Engineer: The target is a gene transfer agent family protein from Alphaproteobacteria: MLLGDIIAHLDDEAVAAEALVQLDDLVLLGRVRDASSQAGVAPGAFAARAVRLFSDGAADEDWITMLGIMGQSAEPGLACLRRMVEFALRPPERSQTCEHGH

The starting nanobody, numbered sequentially, is: EVQLVESGGGLVQAGGSLRLFCAASGFTLDSHTDAWLRQAPGKRREWVATIAWKGMIFYADSVKDRFTISRDNAKNTVSLQMNSLKPEDTAIYFCARLQEIEDDGEEEYETYWGQGTQVTVSS

This is the structural model for those sequences.
């Protein structure tokens, strides 16, 4: 399985929006709706952007964890999206490794 | 004491092959995901290949069709067969193991790292 094919499919806003709904996680969906509203974008656009943010900025452990979870999932693409969206939703005051040089 | 030890690195000409090994010891859990990563001089470490607990395998696009990850759970070893090697494959190769550390409804994970083995591909 090629990870790049999964990422390329999720980069499409309509595909990402469909996948968000298919996750069936109301808490996560609410968090995405709130974050996307604050950023002035649709939830699918937020999710597609989350894929790019993960690809550009995730640490080695984030990659290994996501792939391990995907390898145990009946729907690896949905597991991938969930992890990438959760990465994009990290609270600013808890992103010390990204902002404060830790 | 838990430990991962890589071996099999060396100098090889472009187009050649190498097989890396990662020996795991001291781990008591059966559920683990194993990965290879590499770090070229002056670059960030990058993911190469993963073999998940139930055997699903993923590759980075840059090594597709050239590298093969495999695992022997009886020997507690992970291997990376590297074929059609290119100078850009030159790097320190690390094995890593992910284990779930609590299984009480919270998914918490711990990653363990080896020390690395040098692979040098000459043109």
């Amino acid at each position: 399985m090629l990870l790049g094919d999964i990422i390329a499919h999720l980069d499409d806003e309509a595909v990402a929006a469909e996948a968000l709904v298919q996750l069936d996680d109301l808490v996560l969906l609410g968090r995405v709706r709130d974050a996307s509203s604050q950023a002035g974008v649709a939830p699918g656009a937020f999710a597609a952007r989350a894929v790019r943010l993960f690809s550009d900025g995730a640490a080695d452990e984030d990659w290994i964890t996501m792939l391990g979870i995907m390898g145990q999932s009946a729907e690896p693409g949905l597991a991938c999206l969930r992890r990438m969206v959760e990465f994009a939703l990290r609270p600013p005051e808890r992103s010390q490794t990204c902002e404060h040089g830790h | 004491e838990v430990q991962l030890v890589e071996s099999g690195g060396g100098l090889v000409q472009a187009g050649g092959s190498l097989r890396l090994f990662c020996a795991a010891s001291g781990f008591t859990l059966d559920s683990h995901t194993d990965a290879w990563l590499r770090q070229a001089p002056g670059k960030r470490r990058e993911w190469v290949a993963t073999i998940a607990w139930k055997g699903m395998i993923f590759y980075a696009d840059s090594v597709k069709d050239r590298f093969t990850i495999s695992r022997d759970n009886a020997k507690n070893t992970v291997s990376l067969q590297m074929n059609s090697l290119k100078p850009e494959d030159t790097a320190i190769y690390f094995c890593a193991r992910l284990q779930e550390i609590e299984d009480d409804g919270e998914e918490e994970y711990e990653t363990y790292w080896g020390q690395g083995t040098q692979v040098t591909v000459s043109s």

Analyst: All structures and outcomes here are computed, not measured.

Engineer: Imagine the binder with H32I in CDR1 and T111Y in CDR3. How does its affinity compare?

Analyst: It is predicted to be higher, making this the current lead. Tyr111 keeps threonine's contact with target Glu61 and adds a hydrogen bond to Thr65, plausibly through its longer reach. Binder position 32 stays unengaged. Elsewhere, the binder loses some CDR3 packing but gains hydrogen bonds to the target's N-terminal backbone.

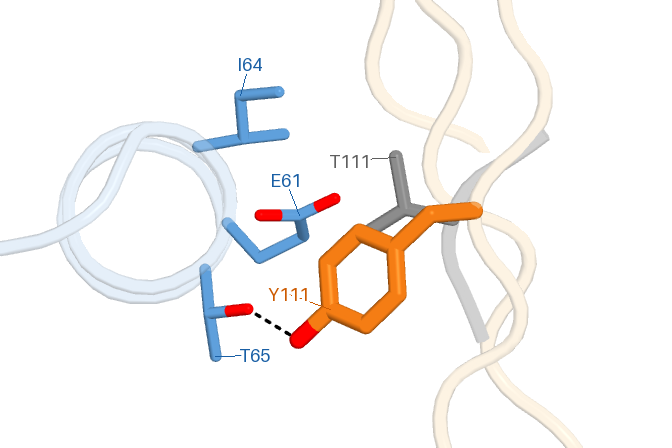
T111Y beside target Glu61, Ile64 and Thr65, with the old side chain gray, the new one orange and target residues blue. The close-ups each come from a single predicted structure, whose polar contacts are dashed; the text follows the consensus of the predictions, so the two can differ.

Engineer: Is a candidate with Y59F in CDR2 and L98Y in CDR3 worse at binding?

Analyst: Yes, it is predicted to be worse. Tyr98 reaches target Thr65 as well as Ile64, but Phe59 loses the backbone hydrogen bonds to target Met1 and Leu3. Those bonds don't use tyrosine's hydroxyl, so any effect of removing it is presumably indirect.

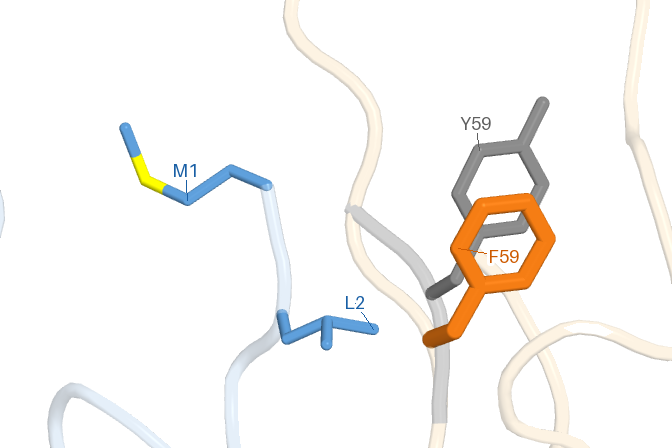
Y59F beside target Met1 and Leu2.

Engineer: Were CDR3 to carry A96E and Y111S, how would the binder fare?

Analyst: Likely far worse, with no reliable bound arrangement predicted. Serine may be too short to replace Tyr111, and Glu96 may put a charge against the target's hydrophobic Ile64.

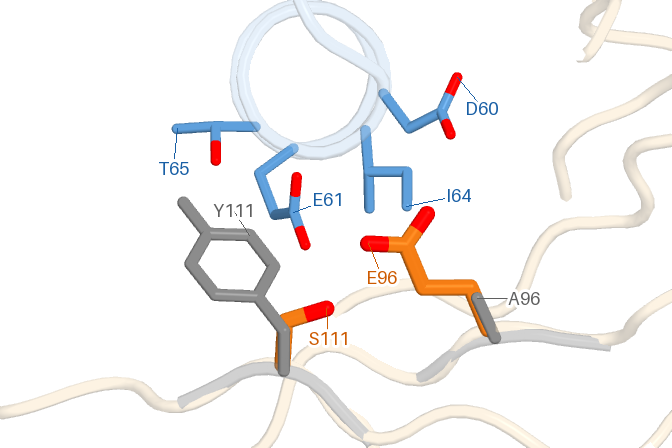
Y111S and A96E laid onto the earlier design's pose, near target Asp60, Glu61, Ile64 and Thr65.

Engineer: Do S31N in CDR1 and D103I in CDR3 impair binding?

Analyst: No, predicted binding improves, and both swaps join the current lead. Neither position holds a lasting contact with the target before or after, so the contacts don't explain the gain.

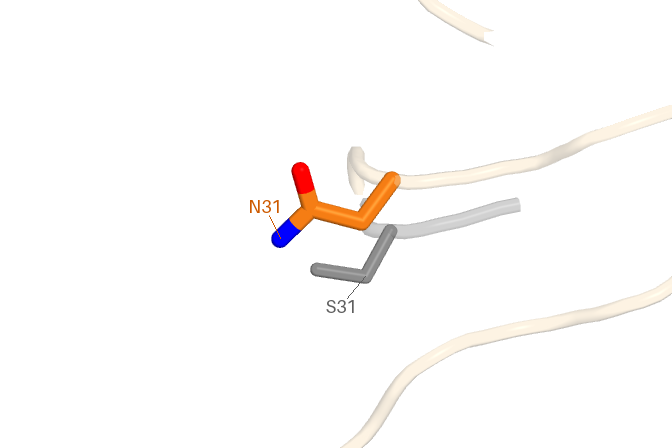
S31N, with no target residue close enough to draw.

Engineer: Picture the current lead with M56T in CDR2 and Y109V in CDR3. What happens to affinity?

Analyst: It is predicted to fall sharply. Thr56 hydrogen-bonds to the backbone of target Gly71 but gives up methionine's contact with Pro76, while Val109 no longer reaches target Thr65. Either loss of packing could matter.

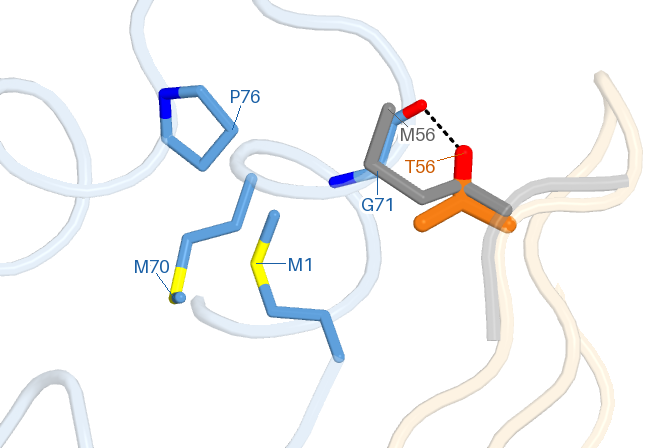
M56T near target Met70, Gly71 and Pro76.

Engineer: Is a candidate with E100Q and Y109G, both in CDR3, a weaker binder?

Analyst: Yes, it is modelled as weaker. Binder Gln100 and Asn31 gain hydrogen bonds to target Gln72, but glycine has no side chain to rest against target Thr65. Losing the Tyr109 ring seems to outweigh the new bonds.

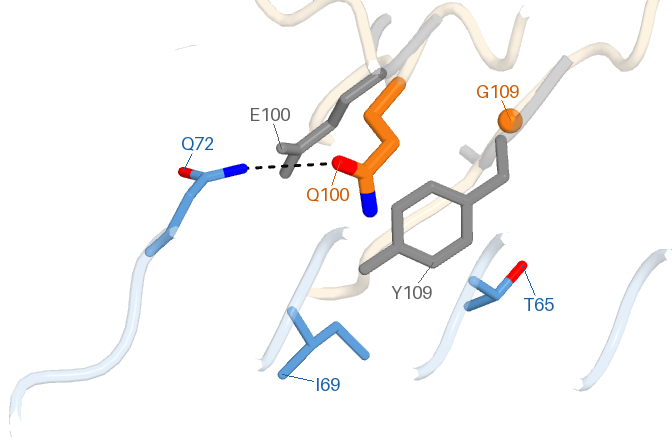
Y109G and E100Q near target Thr65, Ile69 and Gln72.

Engineer: How would E100Q fare alongside W53S in CDR2?

Analyst: Likely on par with the current lead, which stays. Trp53 has no stable contact to lose, and Ser53 only grazes target Gln72. The same two hydrogen bonds to Gln72 appear, suggesting that they add little and that Y109G causes the previous drop.

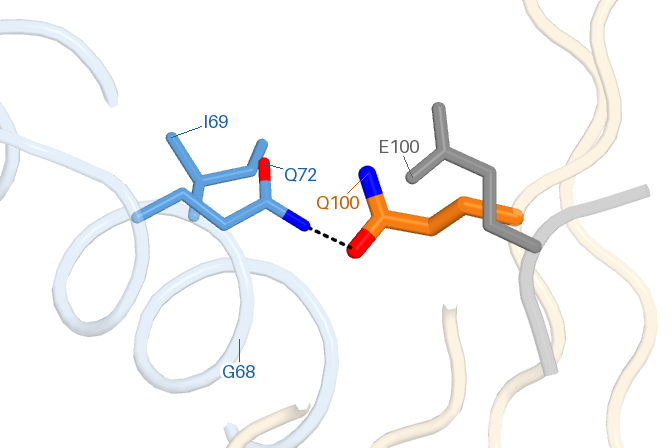
E100Q near target Gly68, Ile69 and Gln72.

Engineer: Do A52N and Y59F, both in CDR2, hurt binding?

Analyst: Yes, predicted binding suffers badly. Ala52 fits against target Gly71, whereas the larger, polar asparagine makes only glancing contact, perhaps for lack of room. Binder Phe58 also loses Gly71, and Phe59 again lacks the backbone bonds.

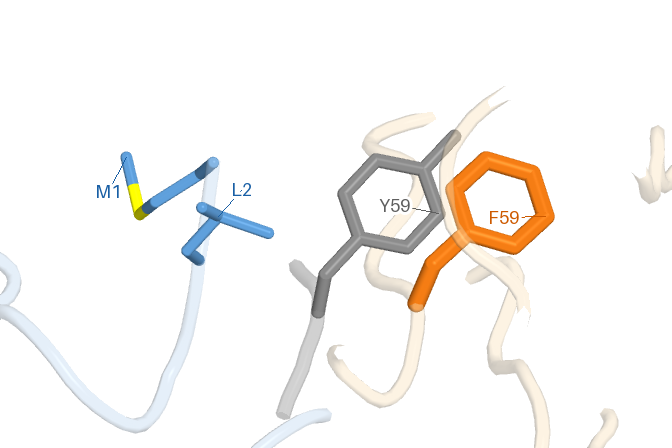
Y59F with target Met1 and Leu2.

Engineer: Suppose Y59F comes with its neighbor F58P. How does affinity compare?

Analyst: It is expected to be far lower, and the binder cannot be placed with confidence. Phe58 normally nestles among target Met1, Ile6, Leu67, Met70 and Gly71. Proline removes that aromatic ring and may distort the adjoining backbone.

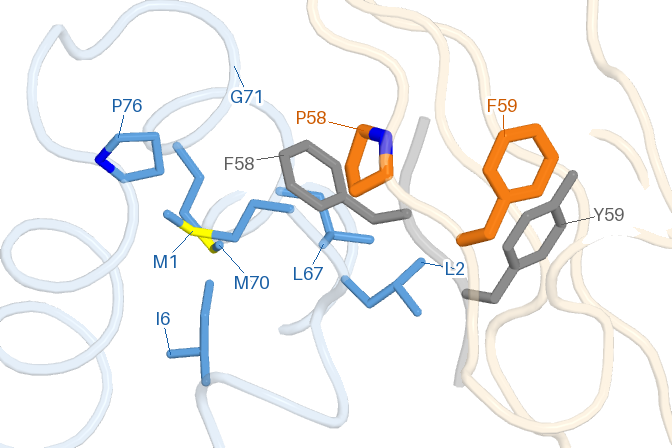
F58P and Y59F near target Met1, Ile6, Leu67 and Met70.

Engineer: Is binding worse with M56K in CDR2 plus E100Q and E110K in CDR3?

Analyst: No, it is predicted to be better, and all three enter the current lead. Lys56 still lies against target Gly71 and trades the Pro76 contact for a hydrogen bond to Ser73's backbone. Binder position 100 still only brushes target Gln72, and 110 stays unengaged. The added positive charge may also suit this acidic target, but no swap is isolated.

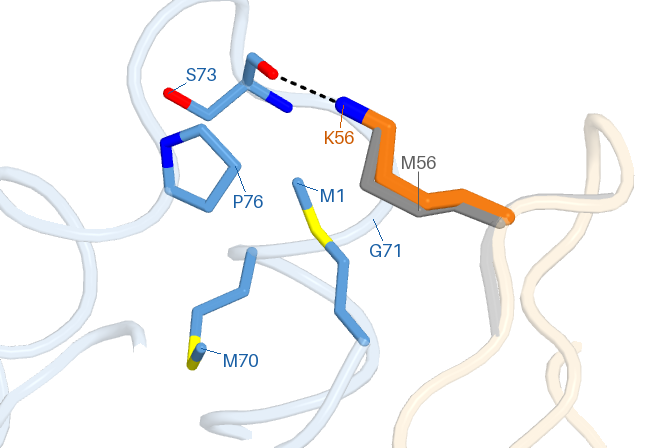
M56K near target Gly71, Ser73 and Pro76.

Engineer: Were the binder to carry I57W in CDR2 and Y111I, how would it do?

Analyst: Likely far worse. Trp57 loses isoleucine's backbone hydrogen bond with target Met1. Ile111 touches target Glu61 and Ile64, but its side chain cannot hydrogen-bond to Thr65. Both losses may contribute.

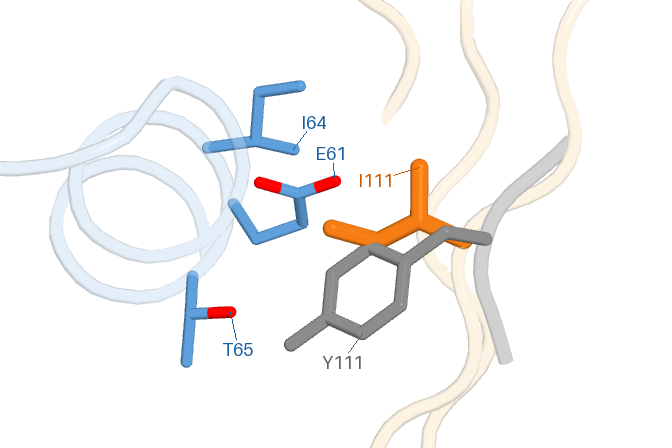
Y111I beside target Glu61, Ile64 and Thr65.

Engineer: Does I32Y in CDR1, with the reversions K56M and Y111T, impair binding?

Analyst: Yes, severely in the prediction. Tyr32 remains out of steady contact, while the reversions remove the hydrogen bonds to target Ser73 and Thr65. Binder Ile57 also loses its bond with target Met1.

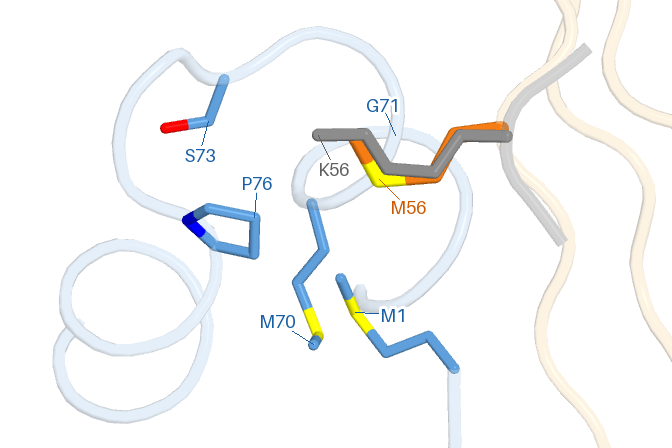
K56M near target Gly71, Ser73 and Pro76.

Engineer: Imagine T50V and F58Q in CDR2. Where does affinity land?

Analyst: Below the current lead's, as modelled. Val50 keeps threonine's contact with target Leu67. Gln58 hydrogen-bonds to the backbone of target Met1 and Leu3, but most of the ring's packing disappears, as do the backbone bonds from binder Ile57 and Tyr59. Polar contacts seem a poor trade in this hydrophobic patch.

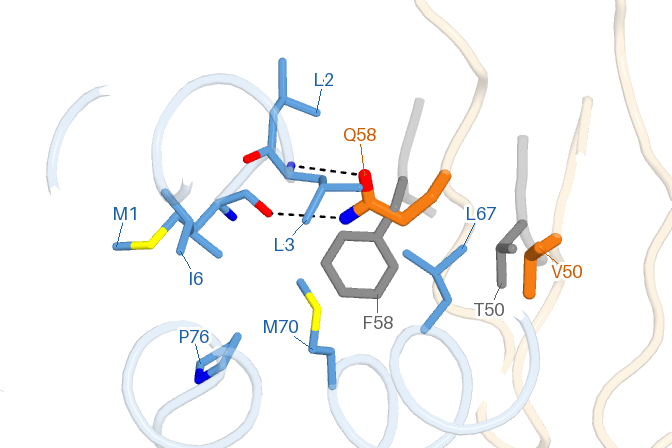
F58Q and T50V near target Met1, Leu3, Leu67 and Met70.

Engineer: Is a candidate with A35Y in CDR1 and F58I worse?

Analyst: Yes, it is predicted to be far worse. Tyr35 adds hydrogen bonds to the backbone of target Ile64 and Gly68, but Ile58 covers less of the patch than phenylalanine. Binder Leu37, Trp47 and Thr50 also lose contacts, so the bulky tyrosine may push the surfaces apart.

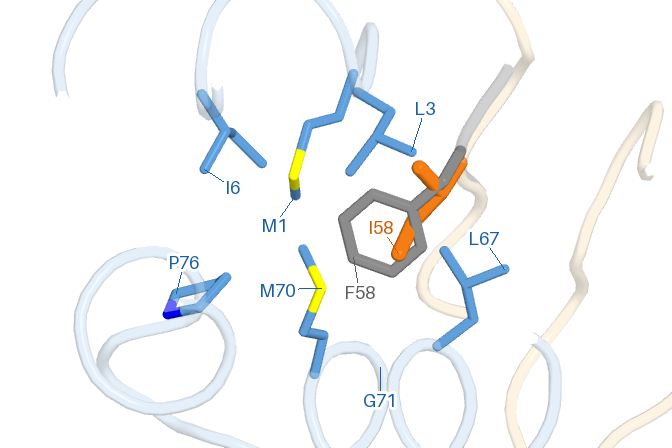
F58I near target Leu3, Leu67 and Met70.

Engineer: How would the binder fare with I57L in CDR2 plus Q99E and Y111T in CDR3?

Analyst: Likely much worse. Thr111 lacks the bond to target Thr65, and both Leu57 and Tyr59 lose their backbone bonds with target Met1. Isoleucine's branching may help hold that strand extended. Binder position 99 makes no lasting contact either way.

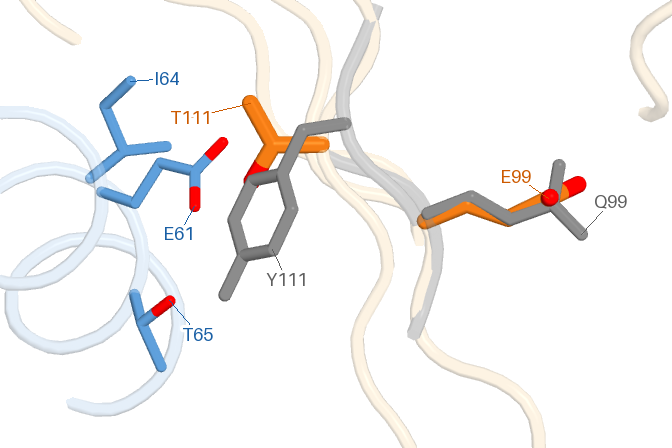
Y111T and Q99E with target Glu61, Ile64 and Thr65.

Engineer: Do F58V and Y111F weaken binding?

Analyst: Yes, greatly in the prediction, which yields no trustworthy complex. Valine probably underfills the hydrophobic patch, and Phe111 lacks a hydroxyl to offer target Thr65, but their effects can't be separated.

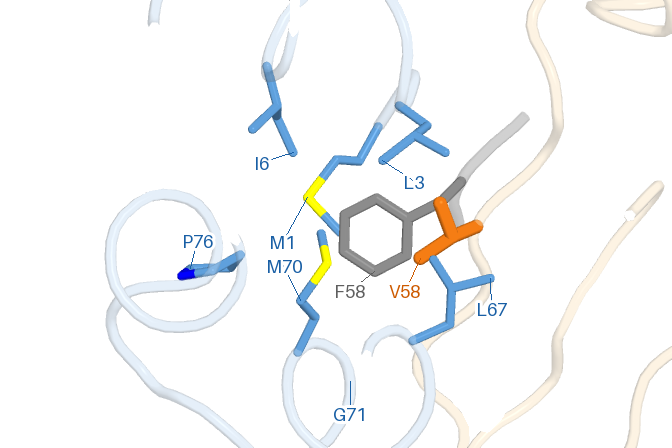
F58V near target Met1, Ile6, Leu67 and Met70.

Engineer: Consider L98M and Q100H in CDR3. How does affinity compare?

Analyst: It is predicted to be roughly unchanged, so the current lead stays. Met98 keeps target Ile64 and adds Thr65, while His100 gives up only a faint touch on target Gln72. Another flexible hydrophobic side chain appears acceptable at 98.

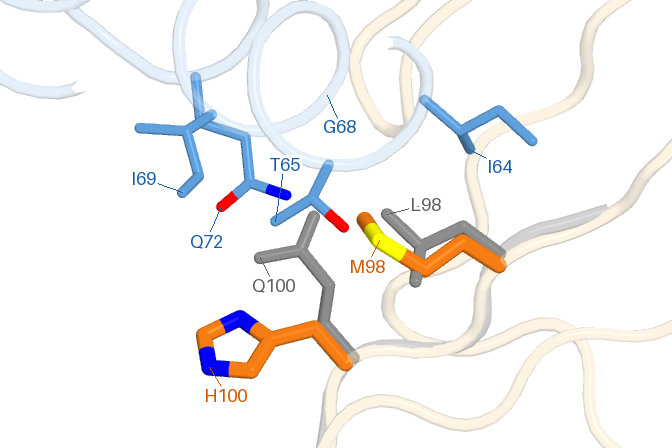
L98M and Q100H near target Ile64, Thr65 and Gln72.

Engineer: Is a candidate with L98I and Y109N in that loop worse at binding?

Analyst: Yes, it is computed to be far worse, with no dependable placement. Asparagine probably cannot replace the ring against target Thr65, and isoleucine may fit target Ile64 less well than leucine.

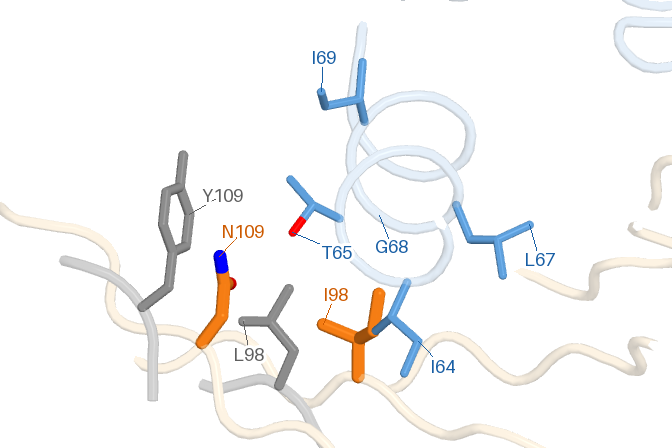
L98I and Y109N near target Ile64, Thr65 and Ile69.

Engineer: Were the binder to carry K56E and Y111T, how would it fare?

Analyst: Likely far worse. Contacts with target Gly71 and Glu61 remain, but the hydrogen bonds to Ser73 and Thr65 go. Unlike lysine, glutamate cannot donate to a backbone carbonyl, though Y111T could account for much of the drop.

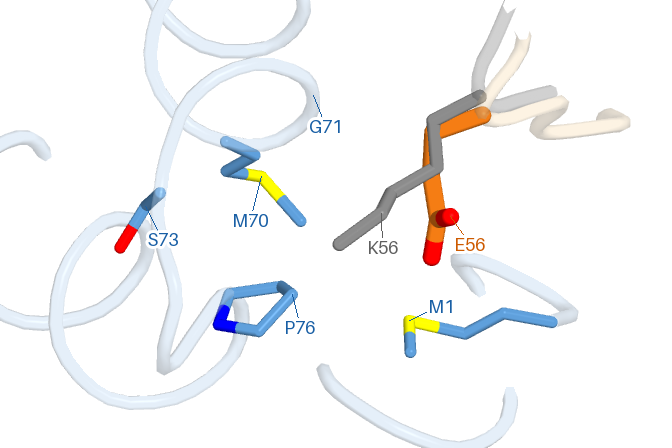
K56E near target Gly71, Ser73 and Pro76.

Engineer: Which design comes out best overall?

Analyst: The one carrying S31N, H32I, M56K, E100Q, D103I, E110K and T111Y. Its interface is confidently modelled, and it is predicted to bind far better than the start: EVQLVESGGGLVQAGGSLRLFCAASGFTLDNITDAWLRQAPGKRREWVATIAWKGKIFYADSVKDRFTISRDNAKNTVSLQMNSLKPEDTAIYFCARLQQIEIDGEEEYKYYWGQGTQVTVSS

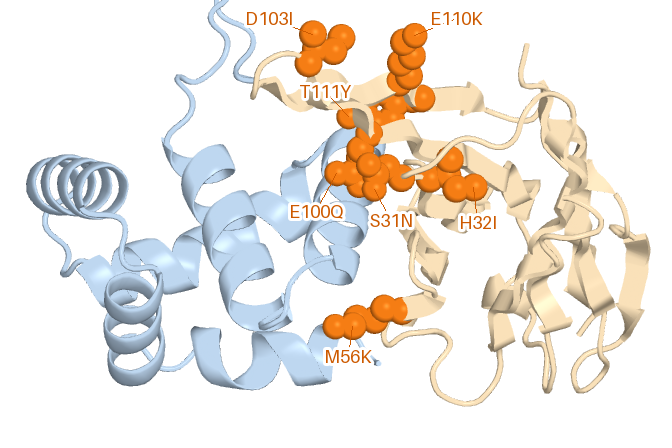
The final complex, with the target pale blue, the binder pale orange and side chains that differ from the start as orange spheres.

Engineer: What does this target want from a binder?

Analyst: The predictions favor aromatic side chains at three binder positions: Phe58 in the hydrophobic patch around target Leu67 and Met70, Tyr109 against target Thr65, and Tyr111 hydrogen-bonding to that same threonine. They also favor Ile57 and Tyr59 pairing with the target's N-terminal backbone, a small Ala52 against target Gly71, and Lys56 reaching target Ser73. Leucine or methionine at 98 covers target Ile64. In the unvaried framework, Leu37, Trp47 and Trp113 supply packing, and Arg45 forms a salt bridge with target Asp60.

They disfavor shrinking those aromatics, disturbing the backbone pairing, or enlarging binder Ala35, Ala52 and Ala96, and new hydrogen bonds generally don't repay lost ring packing. Because the swaps come in groups, each single-position preference remains an inference.